Engineer: The target is a LytTR family DNA-binding domain-containing protein from Lactobacillaceae, possibly just one domain of it, and the binder is a nanobody.

Target sequence: MAEKQNEAAAYHRENLFSYKIGPRFFSLPLKEVVYLYTEKENPGHINLLAVTRKVTFPGNLNALEAQYPMLFRCDKSYLVNLSNIANYDSKTRSLSFIDGSEAKVSFRKSRELVAKLKQMM

Starting nanobody: QVQLQESGGGLVQAGGSLRLSCAASGTTVGIIRTGWYRQAPGKEREFVAAIYKDGSTLYADSVKGRFTISRDNAKNTVYLQMNSLKPEDTAVYYCAVVKFTGGPNLFKRYWGQGTQVTVSS

Computed backbone of the complex, before any changes:
């Protein structure tokens, strides 16, 4: 029972994002990740949007947030890569990314987002 | 005042090479993300490549292995080496930077005027 914490030393790789579909493992450079999101229509699954691929896999966004601290939880349903931001519109709380995709930022996360963007300067 | 000037475009036969340049003023390319985009007639502008502050790079899948982004910090210039060109690479190529401005959108994306690349069969 207590040894489960040692196995949960599951690491995040600063350079890689990894996921599993059935018995198969996949990875991609973390810089390719644009965002991860969930949909009400497909519970228990994560949609990955990357520059090089779009995939859906079983997962939990809270767990991914903990595993990848460089990604930012901008909304209950979105975990985004701020390294790939192109613009933030503070009136609509809308992020856009290098590939033209967009994500909404919840009101609660907007101040934290702005602070983080200023630090990246 | 940020200004970006692309050059190096032209007409080239399929399989040929071109090197695009983006000379910047009013910002320093070594401390911000710089990218290349392209827009074919009747299409939306699309991401091609980016070089990050730390020197790491990212490519759209359609150009990976054929195009190389680089920069020369001393000349404040970013380059796109395009090899093995195909007719579908025909487009106006734009360089872009994203700079923190502190304004209502916090960031502003600046574009060059573009340089035409035409790849003939």
């Amino acid at each position: 029972m207590a040894e489960k914490q040692n196995e949960a030393a599951a690491y995040h790789r600063e350079n890689l994002f990894s996921y599993k579909i059935g018995p198969r493992f996949f990875s991609l450079p973390l810089k390719e990740v644009v965002y991860l999101y969930t949909e009400k229509e497909n519970p228990g699954h994560i949609n990955l949007l990357a520059v090089t691929r779009k995939v859906t896999f079983p997962g939990n966004l809270n767990a991914l947030e903990a595993q990848y601290p460089m990604l930012f939880r901008c909304d209950k349903s979105y975990l985004v890569n701020l390294s790939n931001i192109a613009n933030y519109d503070s009136k609509t709380r809308s992020l856009s990314f290098i590939d033209g995709s967009e994500a909404k930022v919840s009101f609660r996360k907007s101040r934290e987002l702005v602070a983080k963007l200023k630090q990246m300067m | 005042q940020v200004q970006l000037q692309e050059s190096g475009g032209g007409l080239v036969q399929a399989g040929g090479s071109l090197r695009l340049s983006c000379a910047a003023s009013g910002t320093t390319v070594g401390i911000i993300r710089t990218g290349w985009y392209r827009q074919a007639p009747g299409k939306e502008r699309e991401f091609v490549a980016a070089i990050y502050k730390d020197g790491s790079t990212l490519y759209a899948d359609s150009v990976k292995g054929r195009f190389t982004i680089s920069r020369d910090n001393a000349k404040n210039t970013v380059y796109l080496q395009m090899n093995s060109l195909k007719p579908e690479d025909t487009a106006v190529y734009y360089c872009a930077v994203v700079k923190f401005t502190g304004g209502p959108n916090l960031f502003k994306r600046y574009w060059g005027q573009g340089t035409q690349v035409t790849v003939s069969s």

Where is the site?

Analyst: It spans the target's strand from Ala86 to Asp89, the neighboring loops, a helix carrying Val114 and Leu117, and a patch around Lys31, Glu32 and Val51. Numbering is sequential along each chain, without an antibody scheme. All structures and outcomes here are computed predictions, with nothing measured.

Engineer: Call the best design so far the reference. What does Phe107 to Arg in the nanobody's CDR3 do?

Analyst: The mutant ranks far worse. Phe107 rests against the target's Leu117 and Met121, and with arginine there is no reliable placement of the binder. A charge is probably unwelcome among those nonpolar side chains.

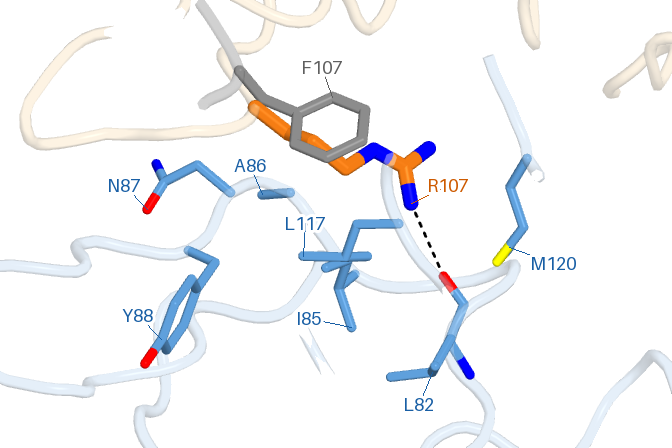
Phe107 to Arg, with the old side chain gray, the new one orange, and target residues, including Leu117 and Met120, blue. Each close-up shows one of several predicted models, with close polar atoms joined by dashes; the text counts only contacts that most of the models share.

Engineer: And Tyr59 to Phe in CDR2?

Analyst: It ranks about the same, so the reference stays. Either ring only grazes the target's Val51 and Thr52, suggesting that the hydroxyl contributes little.

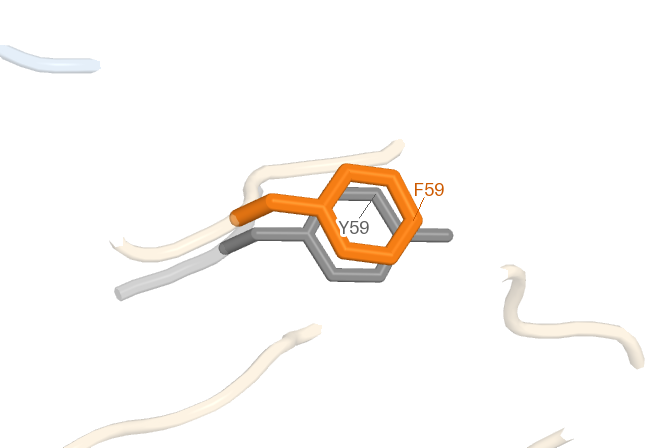
Tyr59 to Phe, with no target residue close enough to draw.

Engineer: What about Phe100 to Glu in CDR3?

Analyst: Far worse. Phe100 lies against the target's Lys118 and Met121, whereas the mutant has no convincing bound position. Glutamate could in principle pair with lysine, but this spot seems to prefer a ring against the lysine's hydrocarbon stem.

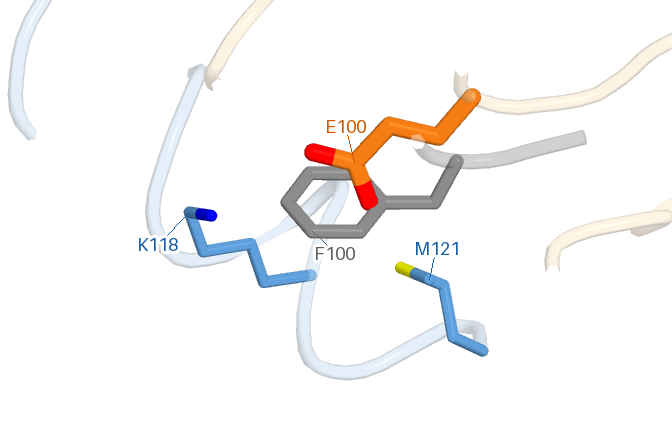
Phe100 to Glu beside target Lys118 and Met121.

Engineer: How does Tyr52 to Lys in CDR2 fare?

Analyst: It ranks much worse. Tyr52 hydrogen bonds to the target's Asn84, and with lysine the complex becomes uncertain. A flexible, charged chain is presumably a poor substitute for a hydroxyl held on a rigid ring.

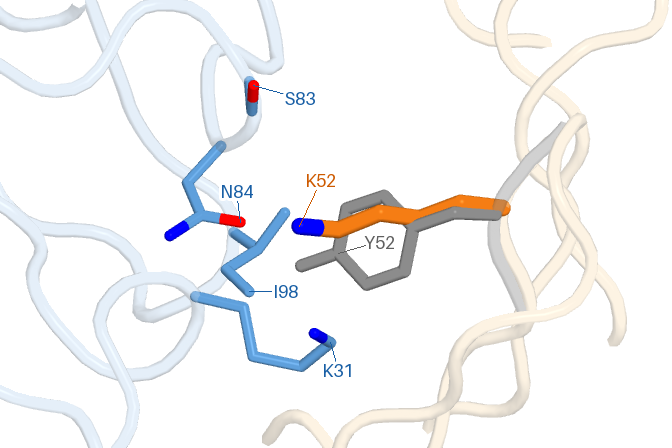
Tyr52 to Lys, laid onto the reference's pose, near target Ser83 and Asn84.

Engineer: Suppose Ser56 goes to Leu and Thr57 to Ala.

Analyst: That pair ranks far worse. Both original CDR2 residues only brush the target's Lys31, yet the mutant cannot be placed with confidence. Such light contacts don't explain the drop, and neither substitution can be singled out.

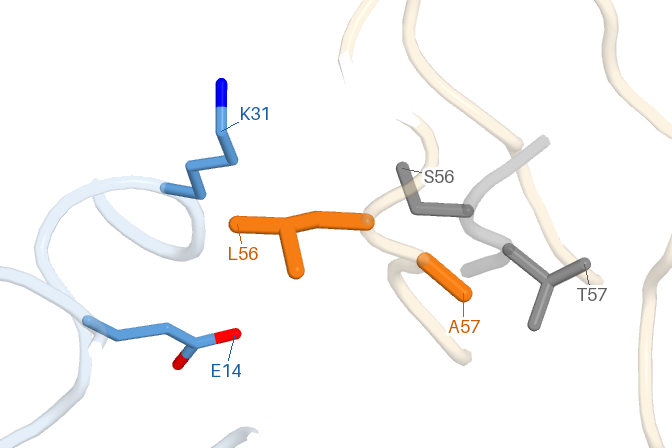
Ser56 to Leu and Thr57 to Ala, with target Glu14 and Lys31.

Engineer: What of Arg33 to Pro in CDR1, with Leu58 to Ile in CDR2?

Analyst: The ranking is essentially unchanged, and neither is kept. Arg33 hydrogen bonds to the target backbone at Ser83 and Ile85 and leans on Asn84, while proline makes no lasting contact. Ile58 preserves leucine's contacts with target Lys31, Glu32 and Val51, and the binder's Ser56 now sits against Lys31. Gains might offset the lost bonds, but the pair leaves that unresolved.

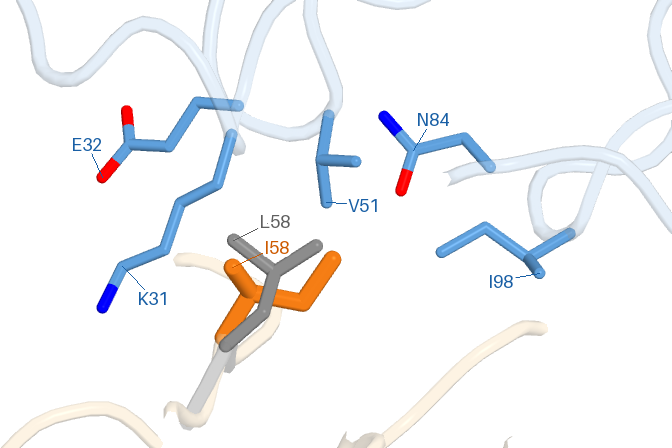
Leu58 to Ile among target Lys31, Glu32 and Val51.

Engineer: And Leu106 to Met with Arg109 to Gly, both in CDR3?

Analyst: Together they rank far worse. Leu106 nestles against the target's Tyr88, Val114 and Leu117, while Arg109 skims Ala86 and Phe97. The mutant has no dependable docking. Methionine may fit less well, or glycine may loosen the loop.

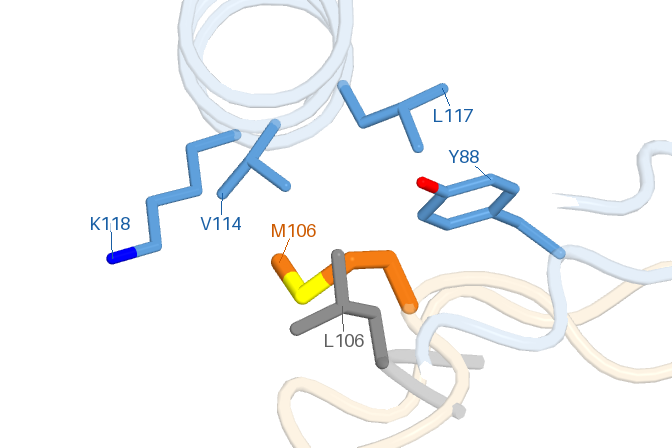
Leu106 to Met near target Tyr88, Val114 and Leu117.

Engineer: What happens with Tyr52 to Thr?

Analyst: This ranks far worse, with no trustworthy bound arrangement. Threonine has a hydroxyl, but is probably too short to reach the target's Asn84 as tyrosine does, and it offers no ring.

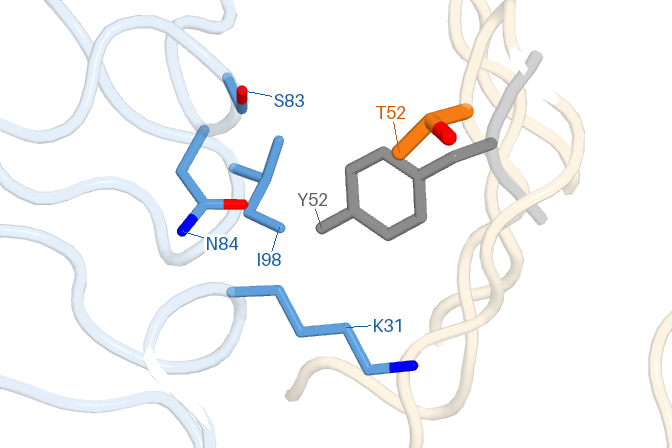
Tyr52 to Thr near target Ser83 and Asn84.

Engineer: How about Phe100 to Trp plus Arg109 to Trp?

Analyst: The mutant comes out far worse. Phe100's packing on target Lys118 and Met121 gives way to an uncertain complex. The bulky rings may be hard to accommodate, though either position could be responsible.

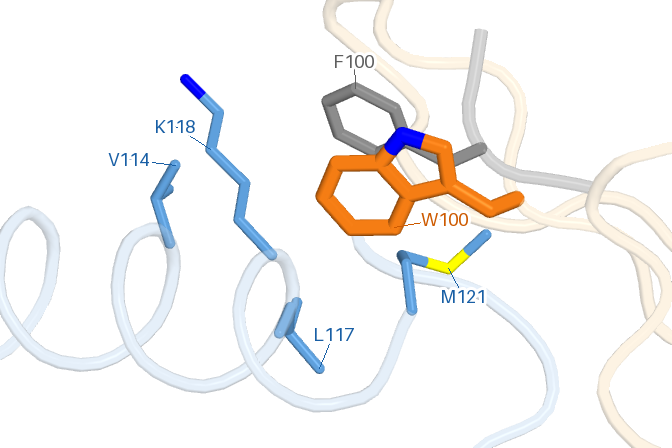
Phe100 to Trp beside target Leu117, Lys118 and Met121.

Engineer: And Arg109 to Gln alone?

Analyst: It ranks better and becomes the reference. Arginine lightly touches the target's Ala86 and Phe97, glutamine only Ala86, and the binder's Val98 loses its packing on Ala86. These contacts don't explain the gain, although a smaller, neutral side chain may sit more comfortably here.

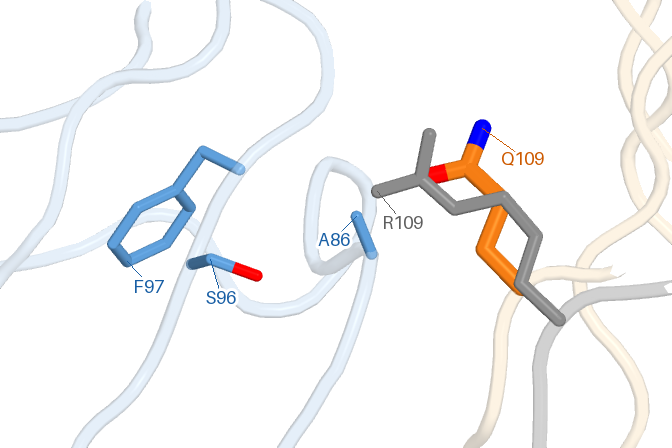
Arg109 to Gln near target Ala86 and Phe97.

Engineer: With Gln109 in place, what does Arg33 to Lys do?

Analyst: It ranks worse. Lysine keeps the hydrogen bonds to the target's Ser83 and Ile85 backbone and the packing that arginine now makes on Ile98, but loses Asn84. New contacts, from binder Val98 to target Ala86 and from binder Asn105 to target Asn87 and Tyr88, don't compensate. Losing Asn84 may matter, though the proline mutant tolerates that in another background.

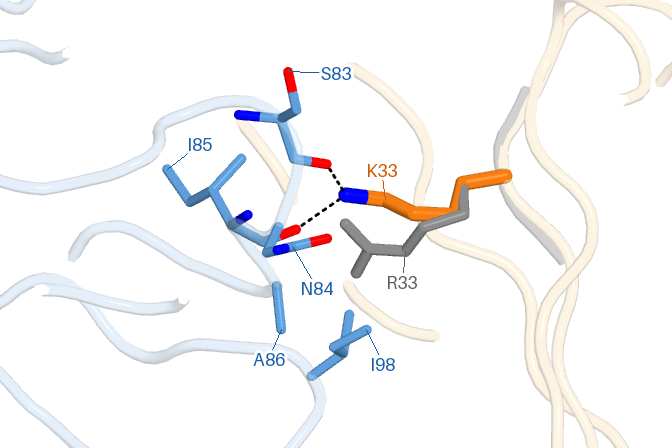
Arg33 to Lys with target Ser83, Asn84, Ile85 and Ile98.

Engineer: What about Tyr52 to Phe?

Analyst: Worse than the reference. The ring still rests on the target's Ser83, but the hydrogen bond to Asn84 disappears. Since only the hydroxyl is removed, that bond probably helps. The penalty is milder than for lysine or threonine, suggesting that the ring helps too.

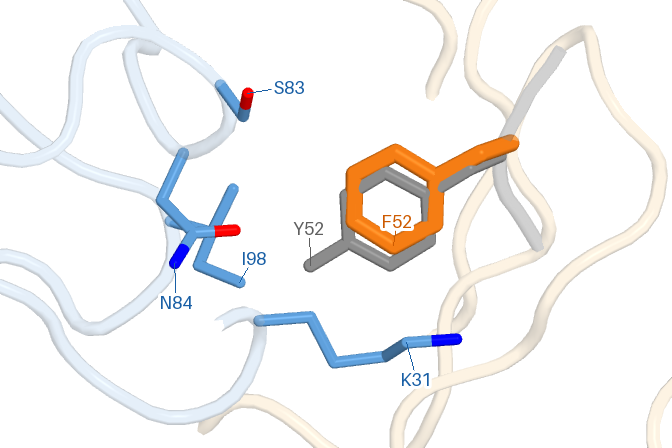
Tyr52 to Phe beside target Ser83 and Asn84.

Engineer: And Arg33 to Asn?

Analyst: That mutant ranks worse. Asparagine bonds to the target backbone at Ser83 but gives up Ile85, Asn84 and Ile98, while binder Val98 regains target Ala86. The shorter side chain apparently cannot span the same stretch.

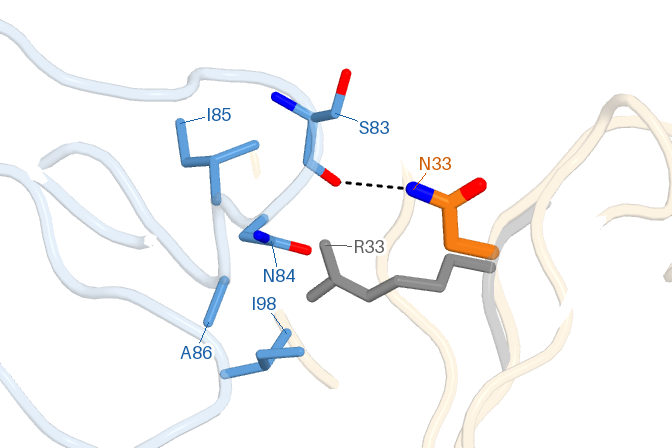
Arg33 to Asn with target Ser83, Asn84 and Ile85.

Engineer: How does Lys108 to Leu in CDR3 compare?

Analyst: It ranks better, so Leu108 joins Gln109 in the reference. Both lysine and leucine make only glancing contact with the target's Ala86 and Asn87, leaving the gain unexplained. Removing a charge or altering the loop's preferred shape could contribute.

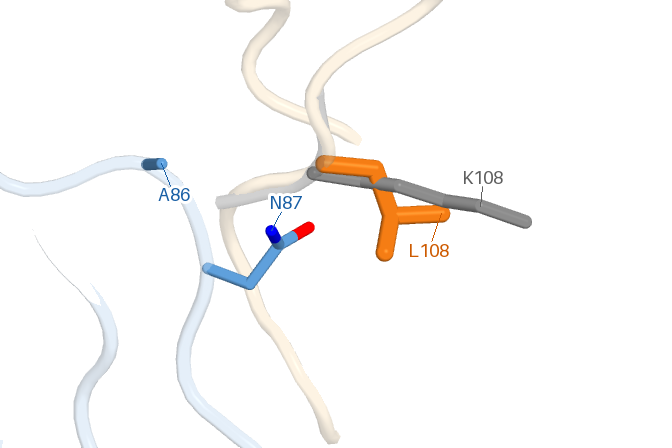
Lys108 to Leu near target Ala86 and Asn87.

Engineer: Then Leu106 to Val together with Leu108 to Tyr?

Analyst: The pair ranks better, and both are carried forward. In the outgoing reference, Leu106 touches the target's Val114 and Leu117. Val106 keeps Val114, trades Leu117 for Tyr88, and forms a backbone-to-backbone hydrogen bond with Tyr88. Valine favors extended backbones, which may suit pairing with a strand. Position 108 still only skirts target Ala86 and Asn87.

Elsewhere, binder Ile31 gains packing on target Met121, binder Lys53 bonds to that residue's backbone, and binder Tyr52 settles against target Ser83. The binder's Asn105 loses its contacts with target Tyr88 and Ser90. Neither substitution can take the credit alone.

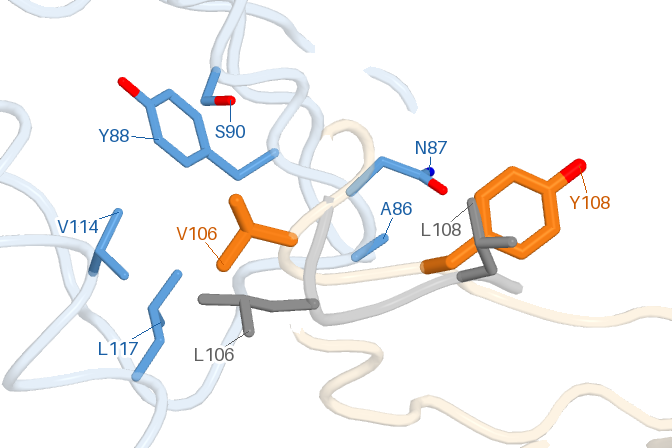
Leu106 to Val and Leu108 to Tyr, with target Ala86, Asn87, Tyr88 and Val114.

Engineer: What does Tyr52 to Ile give?

Analyst: A far worse ranking. Tyrosine here lies against the target's Lys31 and Ser83 and bonds to Asn84, while isoleucine leaves the binder's position unresolved. Hydrophobic bulk alone seems insufficient.

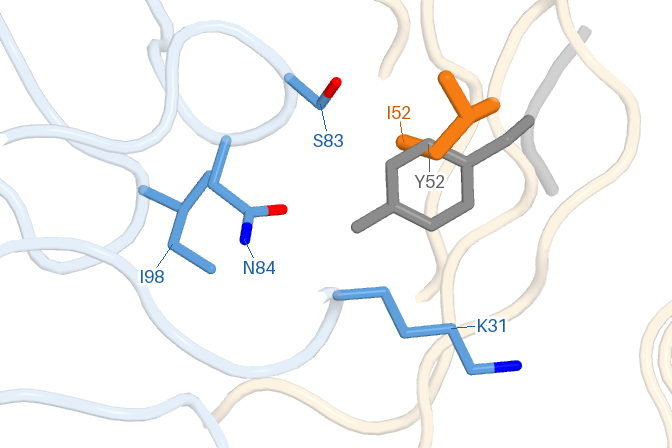
Tyr52 to Ile near target Lys31, Ser83 and Asn84.

Engineer: And Ile31 to Leu with Arg33 to Lys in CDR1?

Analyst: They rank far worse. The reference has Ile31 on target Met121 and Arg33 along the target's Ser83 loop, but the mutant yields no credible complex. Lys33 alone is unfavorable in an earlier background, and reshaping position 31 may add to the cost.

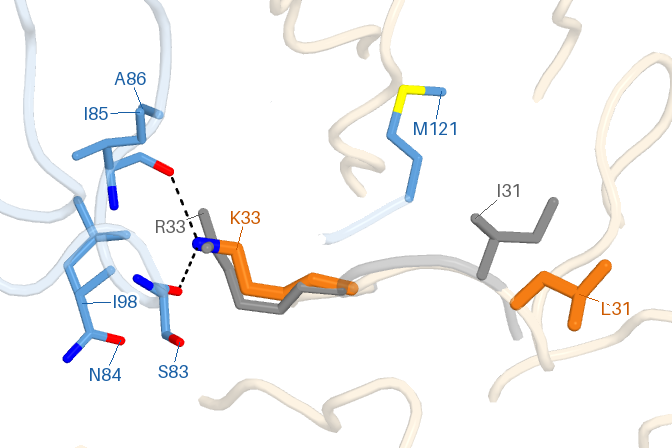
Ile31 to Leu and Arg33 to Lys, with target Ser83, Ile85 and Met121.

Engineer: What about Phe100 to Arg?

Analyst: It ranks much worse. Phenylalanine covers the target's Leu117, Lys118 and Met121, whereas arginine retains only Met121. Binder Ile31 loses Met121, and the backbone of binder Gln109 loses hydrogen bonds to target Ala86 and Asn87, although binder Val98 regains Ala86. As with glutamate, charge seems a poor match for this surface.

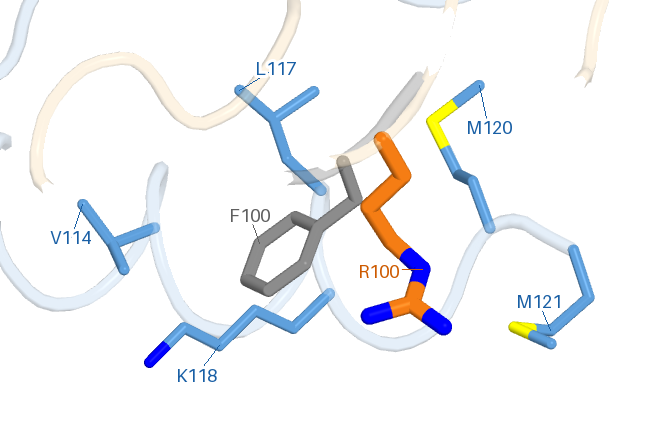
Phe100 to Arg beside target Leu117, Lys118 and Met121.

Engineer: Which design is best overall?

Analyst: The one carrying Leu106 to Val, Lys108 to Tyr and Arg109 to Gln. It ranks far better than the start, and its predicted interface is confident.

Final sequence: QVQLQESGGGLVQAGGSLRLSCAASGTTVGIIRTGWYRQAPGKEREFVAAIYKDGSTLYADSVKGRFTISRDNAKNTVYLQMNSLKPEDTAVYYCAVVKFTGGPNVFYQYWGQGTQVTVSS

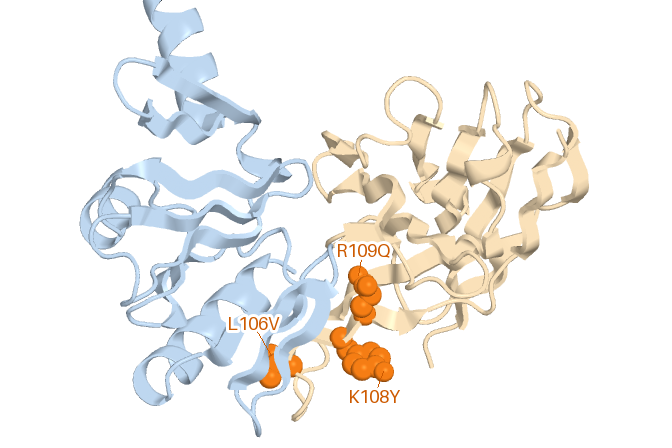
The whole final complex, with the target pale blue, the binder pale orange, and side chains that differ from the start as orange spheres.

Engineer: So what does this target want from a binder?

Analyst: The predictions favor nonpolar cover for the target's surface from Val114 to Met121, supplied by the binder's Phe100, Phe107, Val106 and Ile31. Alongside it, the binder's backbone at Pro104, Val106, Phe107 and Gln109 hydrogen bonds to target Ser90, Tyr88 and Ala86. They also favor glutamine at binder position 109 and an uncharged residue at 108, either leucine or, together with Val106, tyrosine.

Binder position 52 does best with tyrosine, whose ring packs while its hydroxyl reaches target Asn84. At 33, arginine is preferred to lysine or asparagine, though proline paired with Ile58 is tolerated. The binder's Tyr37, Phe47 and Leu58 cover the target's Ile98 and Val51 patch, and its Lys64 forms a salt bridge with target Glu32, but none of these is varied alone.

The predictions argue against charge at binder positions 100 and 107, against replacing Tyr52, and against assuming that lightly touching residues, such as Ser56 and Thr57, are free to change.